Target, bleomycin resistance protein: MAIEFSLAVPTLVTQDLEATKTFYTKSLGFEVNYHDEASQFFSVQRGEAFVHFGYAEVGVRSNRLIWGDGAKPADISFFVDDVRALHQEYFEKDVEILSPPTERPYGIIDMDVVDTNGYVLRFNEAVKQ

Starting binder, a nanobody (VHH): QVQLQESGGGLVQAGGSLRLSCAASGTPISDYSGGWYRQAPGKEREFVAAISKTGRLLYADSVKGRFTISRDNAKNTVYLQMNSLKPEDTAVYYCAVYSAGESGSDFKNYWGQGTQVTVSS

Folding the sequences together gives this model.
């Protein structure tokens, strides 16, 4: 029988765990799912989406910084049910909007934002007919 | 209850200007961010411009330098000044106001019914 996968959870690093936790909870609407002060780790959750953070002394390496200007890859992509409403929420919370909701030729509306570490988060919604 | 009414749409020649107004009732808009969106036939509603309750601005790339969003809290109104109009700007324009609480579950938004803008070549 084939092994079934269900969920992958990104683990990112930050130089400031408290500022990151505050931003993901207060600005991005996540909730703390788990934290451990001894290992300098926390998990945040919004709906079925999870993101893990650990501490690192070195600076954050966003894909955007590595790939250069032309590609503009996200560090995390989420699927959401209403990217336009999410855009309004995040604009209200003063989240840095890198790319506002844009319909793509492949049937997705997406939006890119930047977190306090410089990671690019992409939120996707399938276009309805 | 919050209600929004757009006005100022119409027919205009390419290169012309229009000013849209979004009058709110049922709440002071000083508590909300405001935005303008548009929908052309057969397309999804797309973002045009937004203004936060503290005056921070955001524009879609397609309208930067041509459109200006503003608000007048005393008149409870959000505006969109549209200059250098192109046929591609033809759409129904919708106003929205929105507010988020301490968490995403407190988010609220309200939409107007839309006003038609037609830009002829």
């Amino acid at each position: 029988m084939a092994i079934e996968f269900s969920l992958a959870v990104p683990t990112l690093v930050t130089q400031d765990l408290e500022a990151t936790k505050t931003f993901y909870t207060k600005s991005l609407g996540f909730e703390v799912n788990y934290h451990d002060e001894a290992s300098q780790f926390f998990s945040v959750q919004r709906g079925e989406a999870f993101v893990h953070f650990g501490y690192a002394e070195v600076g954050v390496r966003s894909n955007r910084l590595i790939w250069g200007d032309g590609a503009k890859p996200a560090d995390i992509s989420f699927f959401v049910d209403d990217v336009r409403a999410l855009h309004q929420e995040y604009f209200e919370k003063d989240v840095e909007i890198l790319s506002p909701p844009t319909e793509r030729p492949y049937g997705i509306i997406d939006m890119d934002v930047v977190d306090t570490n410089g990671y690019v988060l992409r939120f996707n919604e399938a276009v309805k007919q | 209850q919050v209600q929004l009414q757009e006005s100022g749409g119409g027919l205009v020649q390419a290169g012309g200007s229009l000013r849209l107004s979004c009058a709110a009732s049922g709440t002071p808009i000083s508590d909300y961010s405001g935005g303008w969106y548009r929908q052309a036939p057969g397309k999804e509603r797309e973002f045009v411009a937004a203004i936060s309750k503290t005056g921070r601005l955001l524009y879609a790339d397609s309208v930067k330098g041509r459109f200006t969003i503003s608000r007048d809290n005393a008149k409870n109104t959000v505006y969109l000044q549209m200059n250098s109009l192109k046929p591609e700007d033809t759409a129904v324009y919708y106003c929205a106001v929105y507010s988020a609480g301490e968490s995403g579950s407190d988010f609220k938004n309200y939409w107007g019914q839309g006003t038609q803008v037609t830009v002829s070549s």

The site centered on a target helix running from R84 to K93, with nearby loop and strand residues. The nanobody's CDRs gathered around target F91 and E92, while its framework reached target R84, H87 and Q88. Numbering is sequential along each chain and follows no antibody scheme. All structures were computed rather than measured, so every effect on binding is a prediction.

## Trial 1: L58E

Binder L58, in CDR2, lay against target F91 and I97. The mutation to glutamate ranked higher and became the baseline. E58 kept both contacts and added a hydrogen bond to target H87. Its methylene groups probably replaced some of leucine's packing while the carboxylate reached a polar partner.

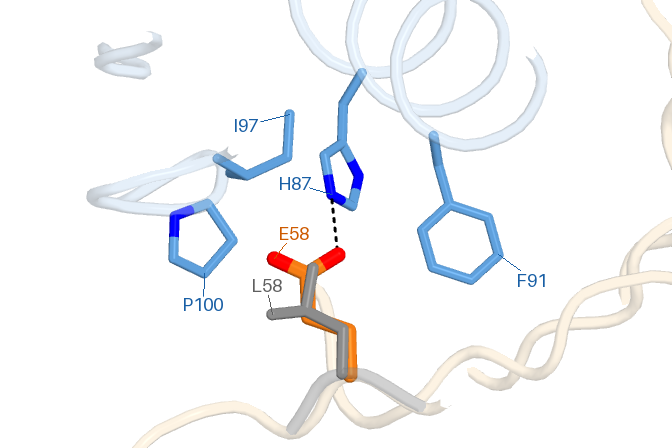
L58E beside target H87, F91, I97 and P100, with the old side chain gray, the new one orange and target residues blue. Each close-up shows one of several predicted models, with close polar atoms joined by dashes; the text goes by what most predictions agree on, which may be fewer bonds.

## Trial 2: G101N

In CDR3, binder G101 made a backbone hydrogen bond to target K93. Asparagine was computed to be unfavorable and was not kept. That bond survived, but neighboring binder A100 lost its backbone hydrogen bond to target E92 and its packing against E92 and K93. Glycine's flexibility may have helped the loop seat A100.

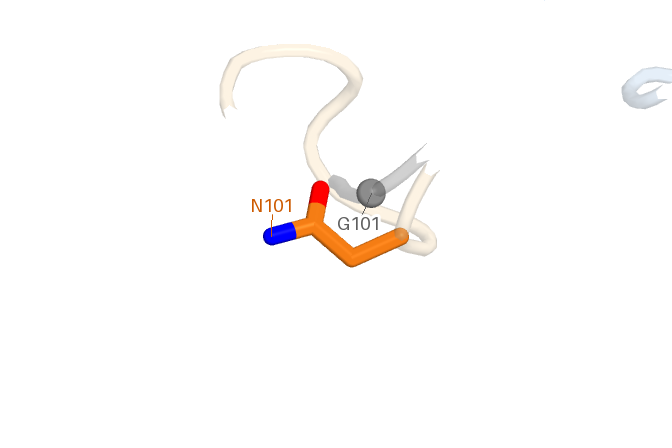
G101N, with no target residue close enough to be drawn.

## Trial 3: S33R

In the baseline, binder S33 of CDR1 touched target F91 and E92 and hydrogen-bonded to the latter. Arginine ranked far lower, and serine stayed. The variant could not be placed reliably on the target. Although its charge complements E92, arginine was probably too long for this space.

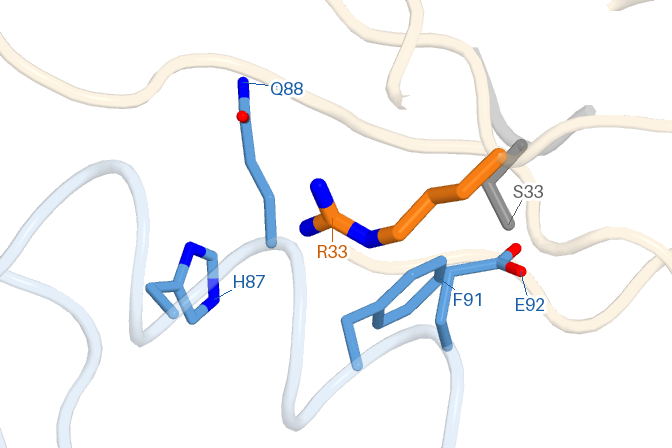
S33R laid onto the earlier design's pose, with target H87, Q88, F91 and E92.

## Trial 4: Y98F

The ring of binder Y98, in CDR3, rested against target Q88, F91 and E92. Removing its hydroxyl was predicted to stabilize the complex, and the baseline became L58E/Y98F. F98 met the same residues, so the contacts alone did not explain the gain. Possibly the hydroxyl had been shielded from water without a hydrogen-bond partner in return.

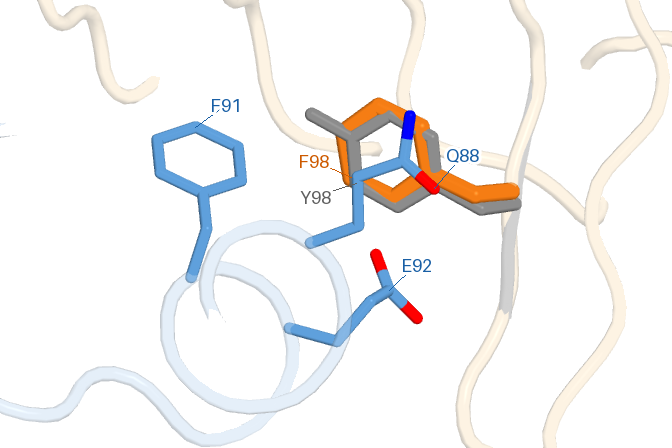
Y98F with target Q88, F91 and E92.

## Trial 5: R56I

Binder R56, in CDR2, formed a salt bridge with target D94, hydrogen-bonded to the backbone of target F91 and packed against both. By the model, the isoleucine variant was far less likely to bind, and it was dropped. I56 only grazed those residues, presumably because a short hydrocarbon offers neither arginine's reach nor its charged, hydrogen-bonding tip.

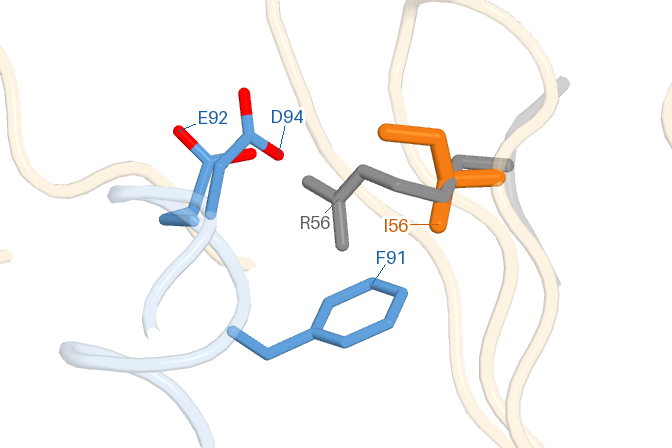
R56I with target F91, E92 and D94.

## Trial 6: L57F

Binder L57, also in CDR2, had only marginal contact with target F91. Phenylalanine ranked about level with the baseline and was not adopted. F57 remained peripheral, which probably explained the tolerance. Elsewhere, binder R56 lost its packing against F91 and binder E44 came near the like-charged target E103, with no evident net cost.

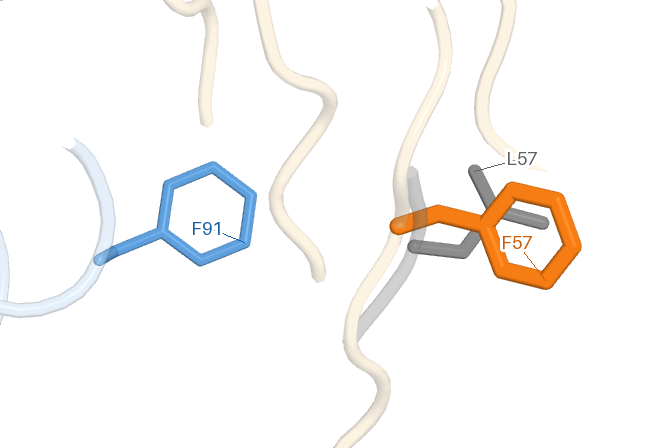
L57F near target F91.

## Trial 7: S33V

Binder S33 sat against target F91 and hydrogen-bonded to target E92. Valine was computed to be strongly unfavorable, leaving the baseline unchanged. No dependable binding geometry emerged. Valine is small but lacks a hydroxyl, and its branch may also have crowded the helix.

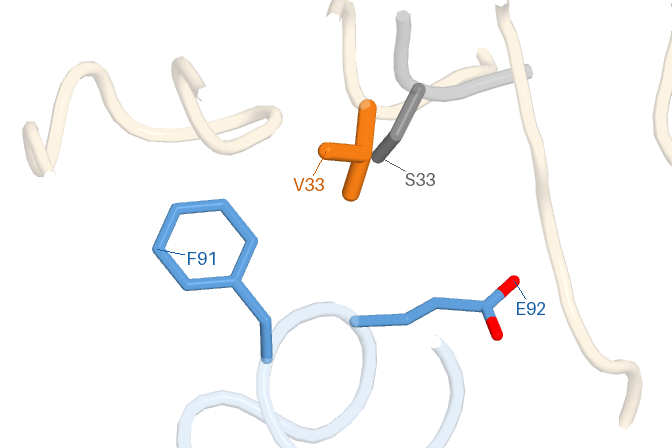
S33V with target F91 and E92.

## Trial 8: S52F

In CDR2, binder S52 was another small residue touching target F91. The phenylalanine variant ranked far lower and was set aside. Its position on the target was uncertain. A plausible reading was that the space beside F91 had no room for another ring.

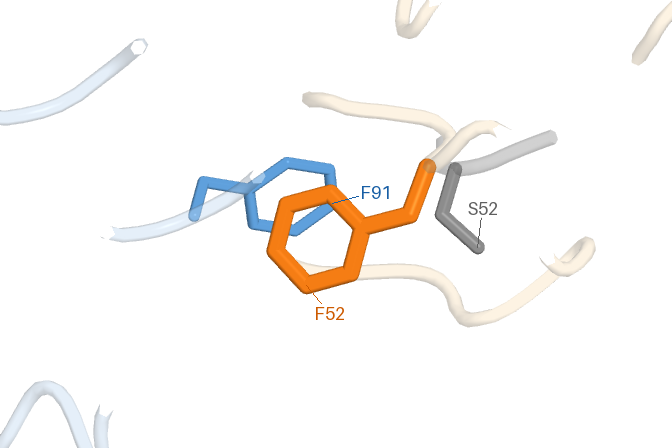
S52F laid onto the earlier design's pose, with target F91.

## Trial 9: E102D

Binder E102, in CDR3, just brushed target K93. Shortening it to aspartate left predicted binding essentially unchanged, and the baseline kept glutamate. D102 had the same faint contact and the same charge, suggesting that exact reach mattered little at this edge.

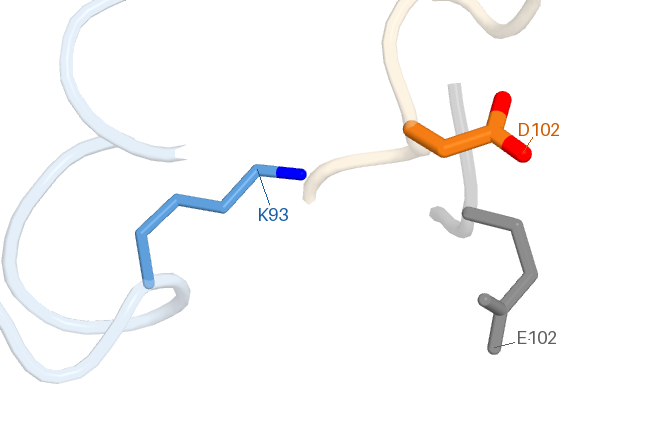
E102D near target K93.

## Trial 10: F98E

Binder F98 covered target Q88, F91 and E92. Glutamate was predicted to destabilize the complex severely, so F98 remained. The model gave no trustworthy arrangement of the pair. Losing the ring and bringing a negative charge toward E92 could both have contributed.

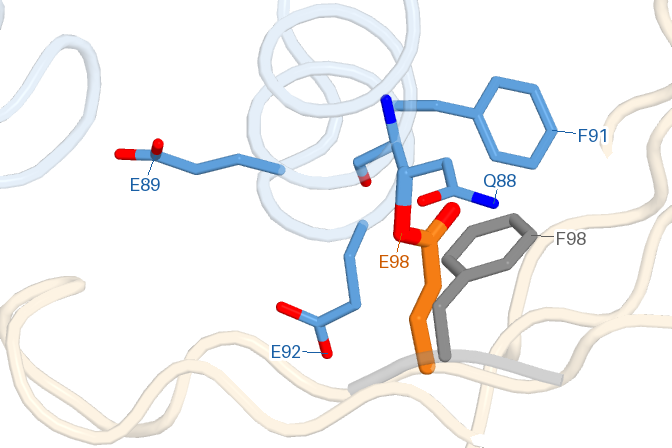
F98E with target Q88, E89, F91 and E92.

## Trial 11: E58Y

Binder E58 hydrogen-bonded to target H87 and lay along target F91 and I97. With tyrosine there, the design ranked far lower and was discarded. Its binding mode was unresolved. Since both leucine and glutamate had fitted, the bulky, rigid ring was a likelier cause than the lost charge alone.

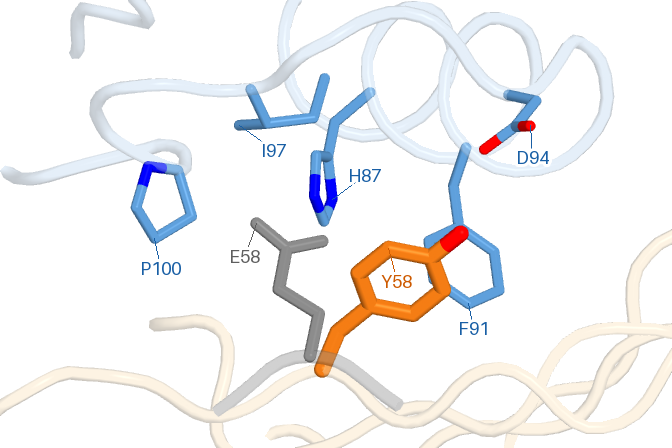
E58Y laid onto the earlier design's pose, with target H87, F91, D94, I97 and P100.

## Trial 12: N109Y

Late in CDR3, binder N109 hydrogen-bonded to target Q88. Tyrosine made binding much less likely, by the model, and was not carried forward. Y109 scarcely met Q88, and packing was also lost between binder E44 and target I109, and between binder F107 and target A85. The larger residue seemed to disturb the fit beyond its own position.

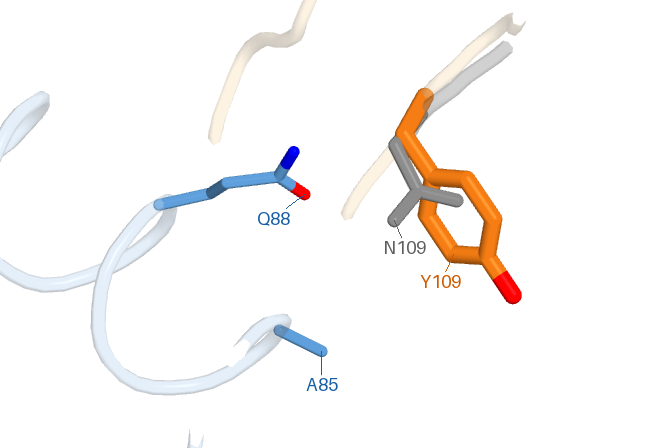
N109Y with target A85 and Q88.

## Trial 13: A50V

The methyl group of binder A50, in CDR2, touched target F91. Valine ranked lower, and alanine was retained. V50 reached target H87 as well as F91, so added contact did not mean a better design. Crowding in an already filled space was one possible reason.

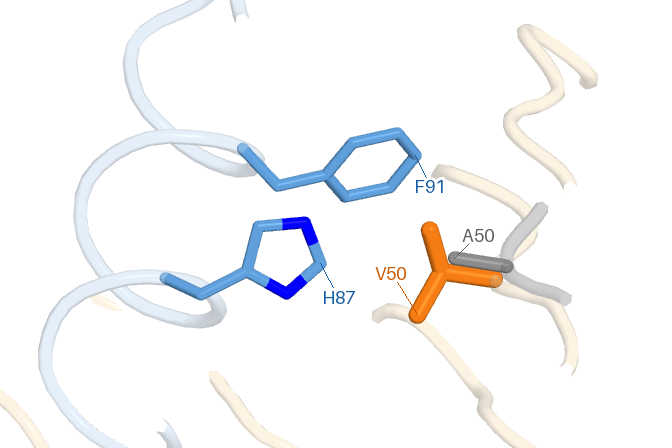
A50V with target H87 and F91.

## Trial 14: S33N

Binder S33, which touched target F91 and hydrogen-bonded to target E92, was changed to asparagine. The mutation was computed to be highly unfavorable and was dropped. N33 still met F91 but lacked the hydrogen bond, and binder F98 lost its packing against E92. Together with arginine and valine, this suggested a need for both serine's size and its hydroxyl.

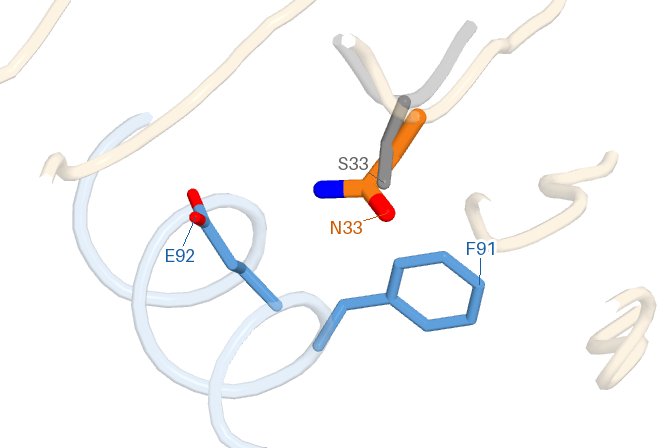
S33N with target F91 and E92.

## Trial 15: I51W

Binder I51, in CDR2, made only glancing contact with target F91. Tryptophan ranked far below the baseline, which stood. The variant had no reliable modeled placement. This position usually faces into a nanobody's core, so a large ring may have distorted the support for CDR2.

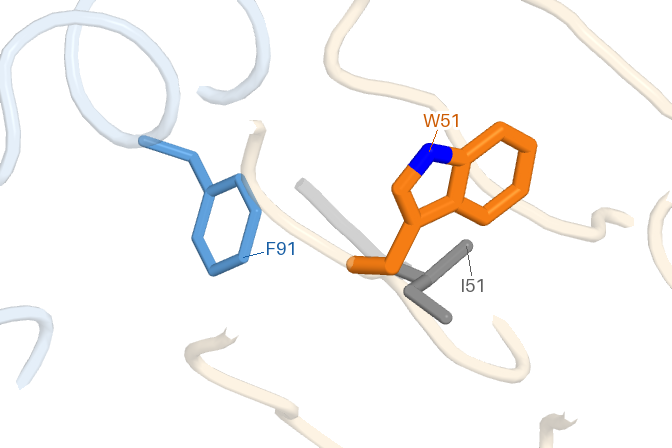
I51W near target F91.

## Trial 16: F107Y

Binder F107, in CDR3, lay across target A85, Q88 and E89. Adding a hydroxyl was predicted to destabilize the complex, and phenylalanine stayed. Y107 kept those contacts and gained a hydrogen bond to Q88, so the contacts did not account for the result. The new bond may not have repaid the cost of stripping water from the hydroxyl.

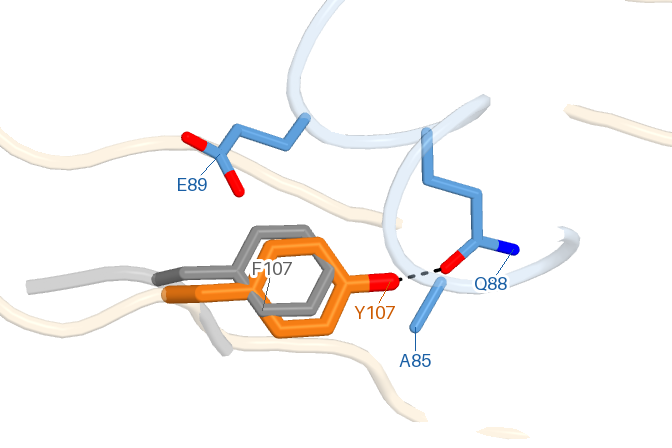
F107Y with target A85, Q88 and E89.

## Trial 17: E102W

Binder E102 sat at the rim, in faint contact with target K93. The tryptophan variant was less likely to bind, by the model, and was not kept. W102 only skimmed target K26 and K93. Since aspartate had been tolerated, a negative charge near these lysines probably served better than a largely exposed ring.

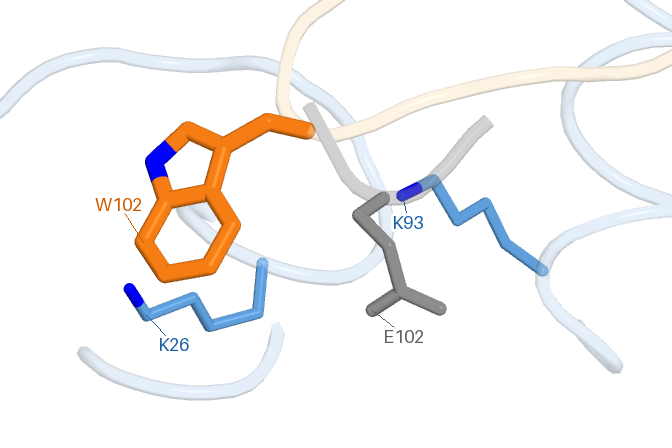
E102W near target K26 and K93.

## Final design

The best design was L58E/Y98F, which ranked far higher than the start and had a confidently predicted interface.

Final sequence: QVQLQESGGGLVQAGGSLRLSCAASGTPISDYSGGWYRQAPGKEREFVAAISKTGRLEYADSVKGRFTISRDNAKNTVYLQMNSLKPEDTAVYYCAVFSAGESGSDFKNYWGQGTQVTVSS

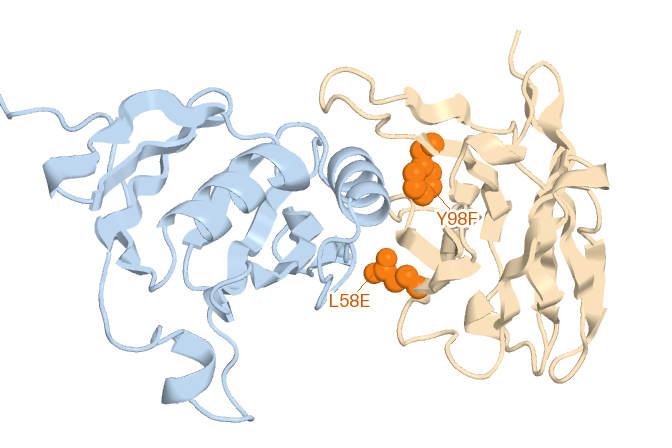
The whole final complex, with the target pale blue, the binder pale orange and the side chains that differ from the start as orange spheres.

## What the predictions favored

The predictions favored a close fit around target F91, bordered by specific polar contacts. On the binder, that meant small residues at 50 and 52, serine at 33 to hydrogen-bond with target E92, arginine at 56 to pair with target D94, and glutamate at 58 to reach target H87. Along the helix, they favored phenylalanine over tyrosine at binder 98 and 107, with asparagine at 109 for target Q88. Glycine suited binder 101, and either acidic residue suited 102. Binder Y37, E44, R45, F47, K53 and A100 also carried the modeled interface, but were never varied.

The changes to avoid were added bulk at binder 33, 50, 51 and 52, a large ring at 58, 102 or 109, an acid at 98, and loss of the polar contacts at 33 and 56. Peripheral binder position 57 accepted a ring without benefit. Even an extra contact or hydrogen bond did not guarantee better predicted binding.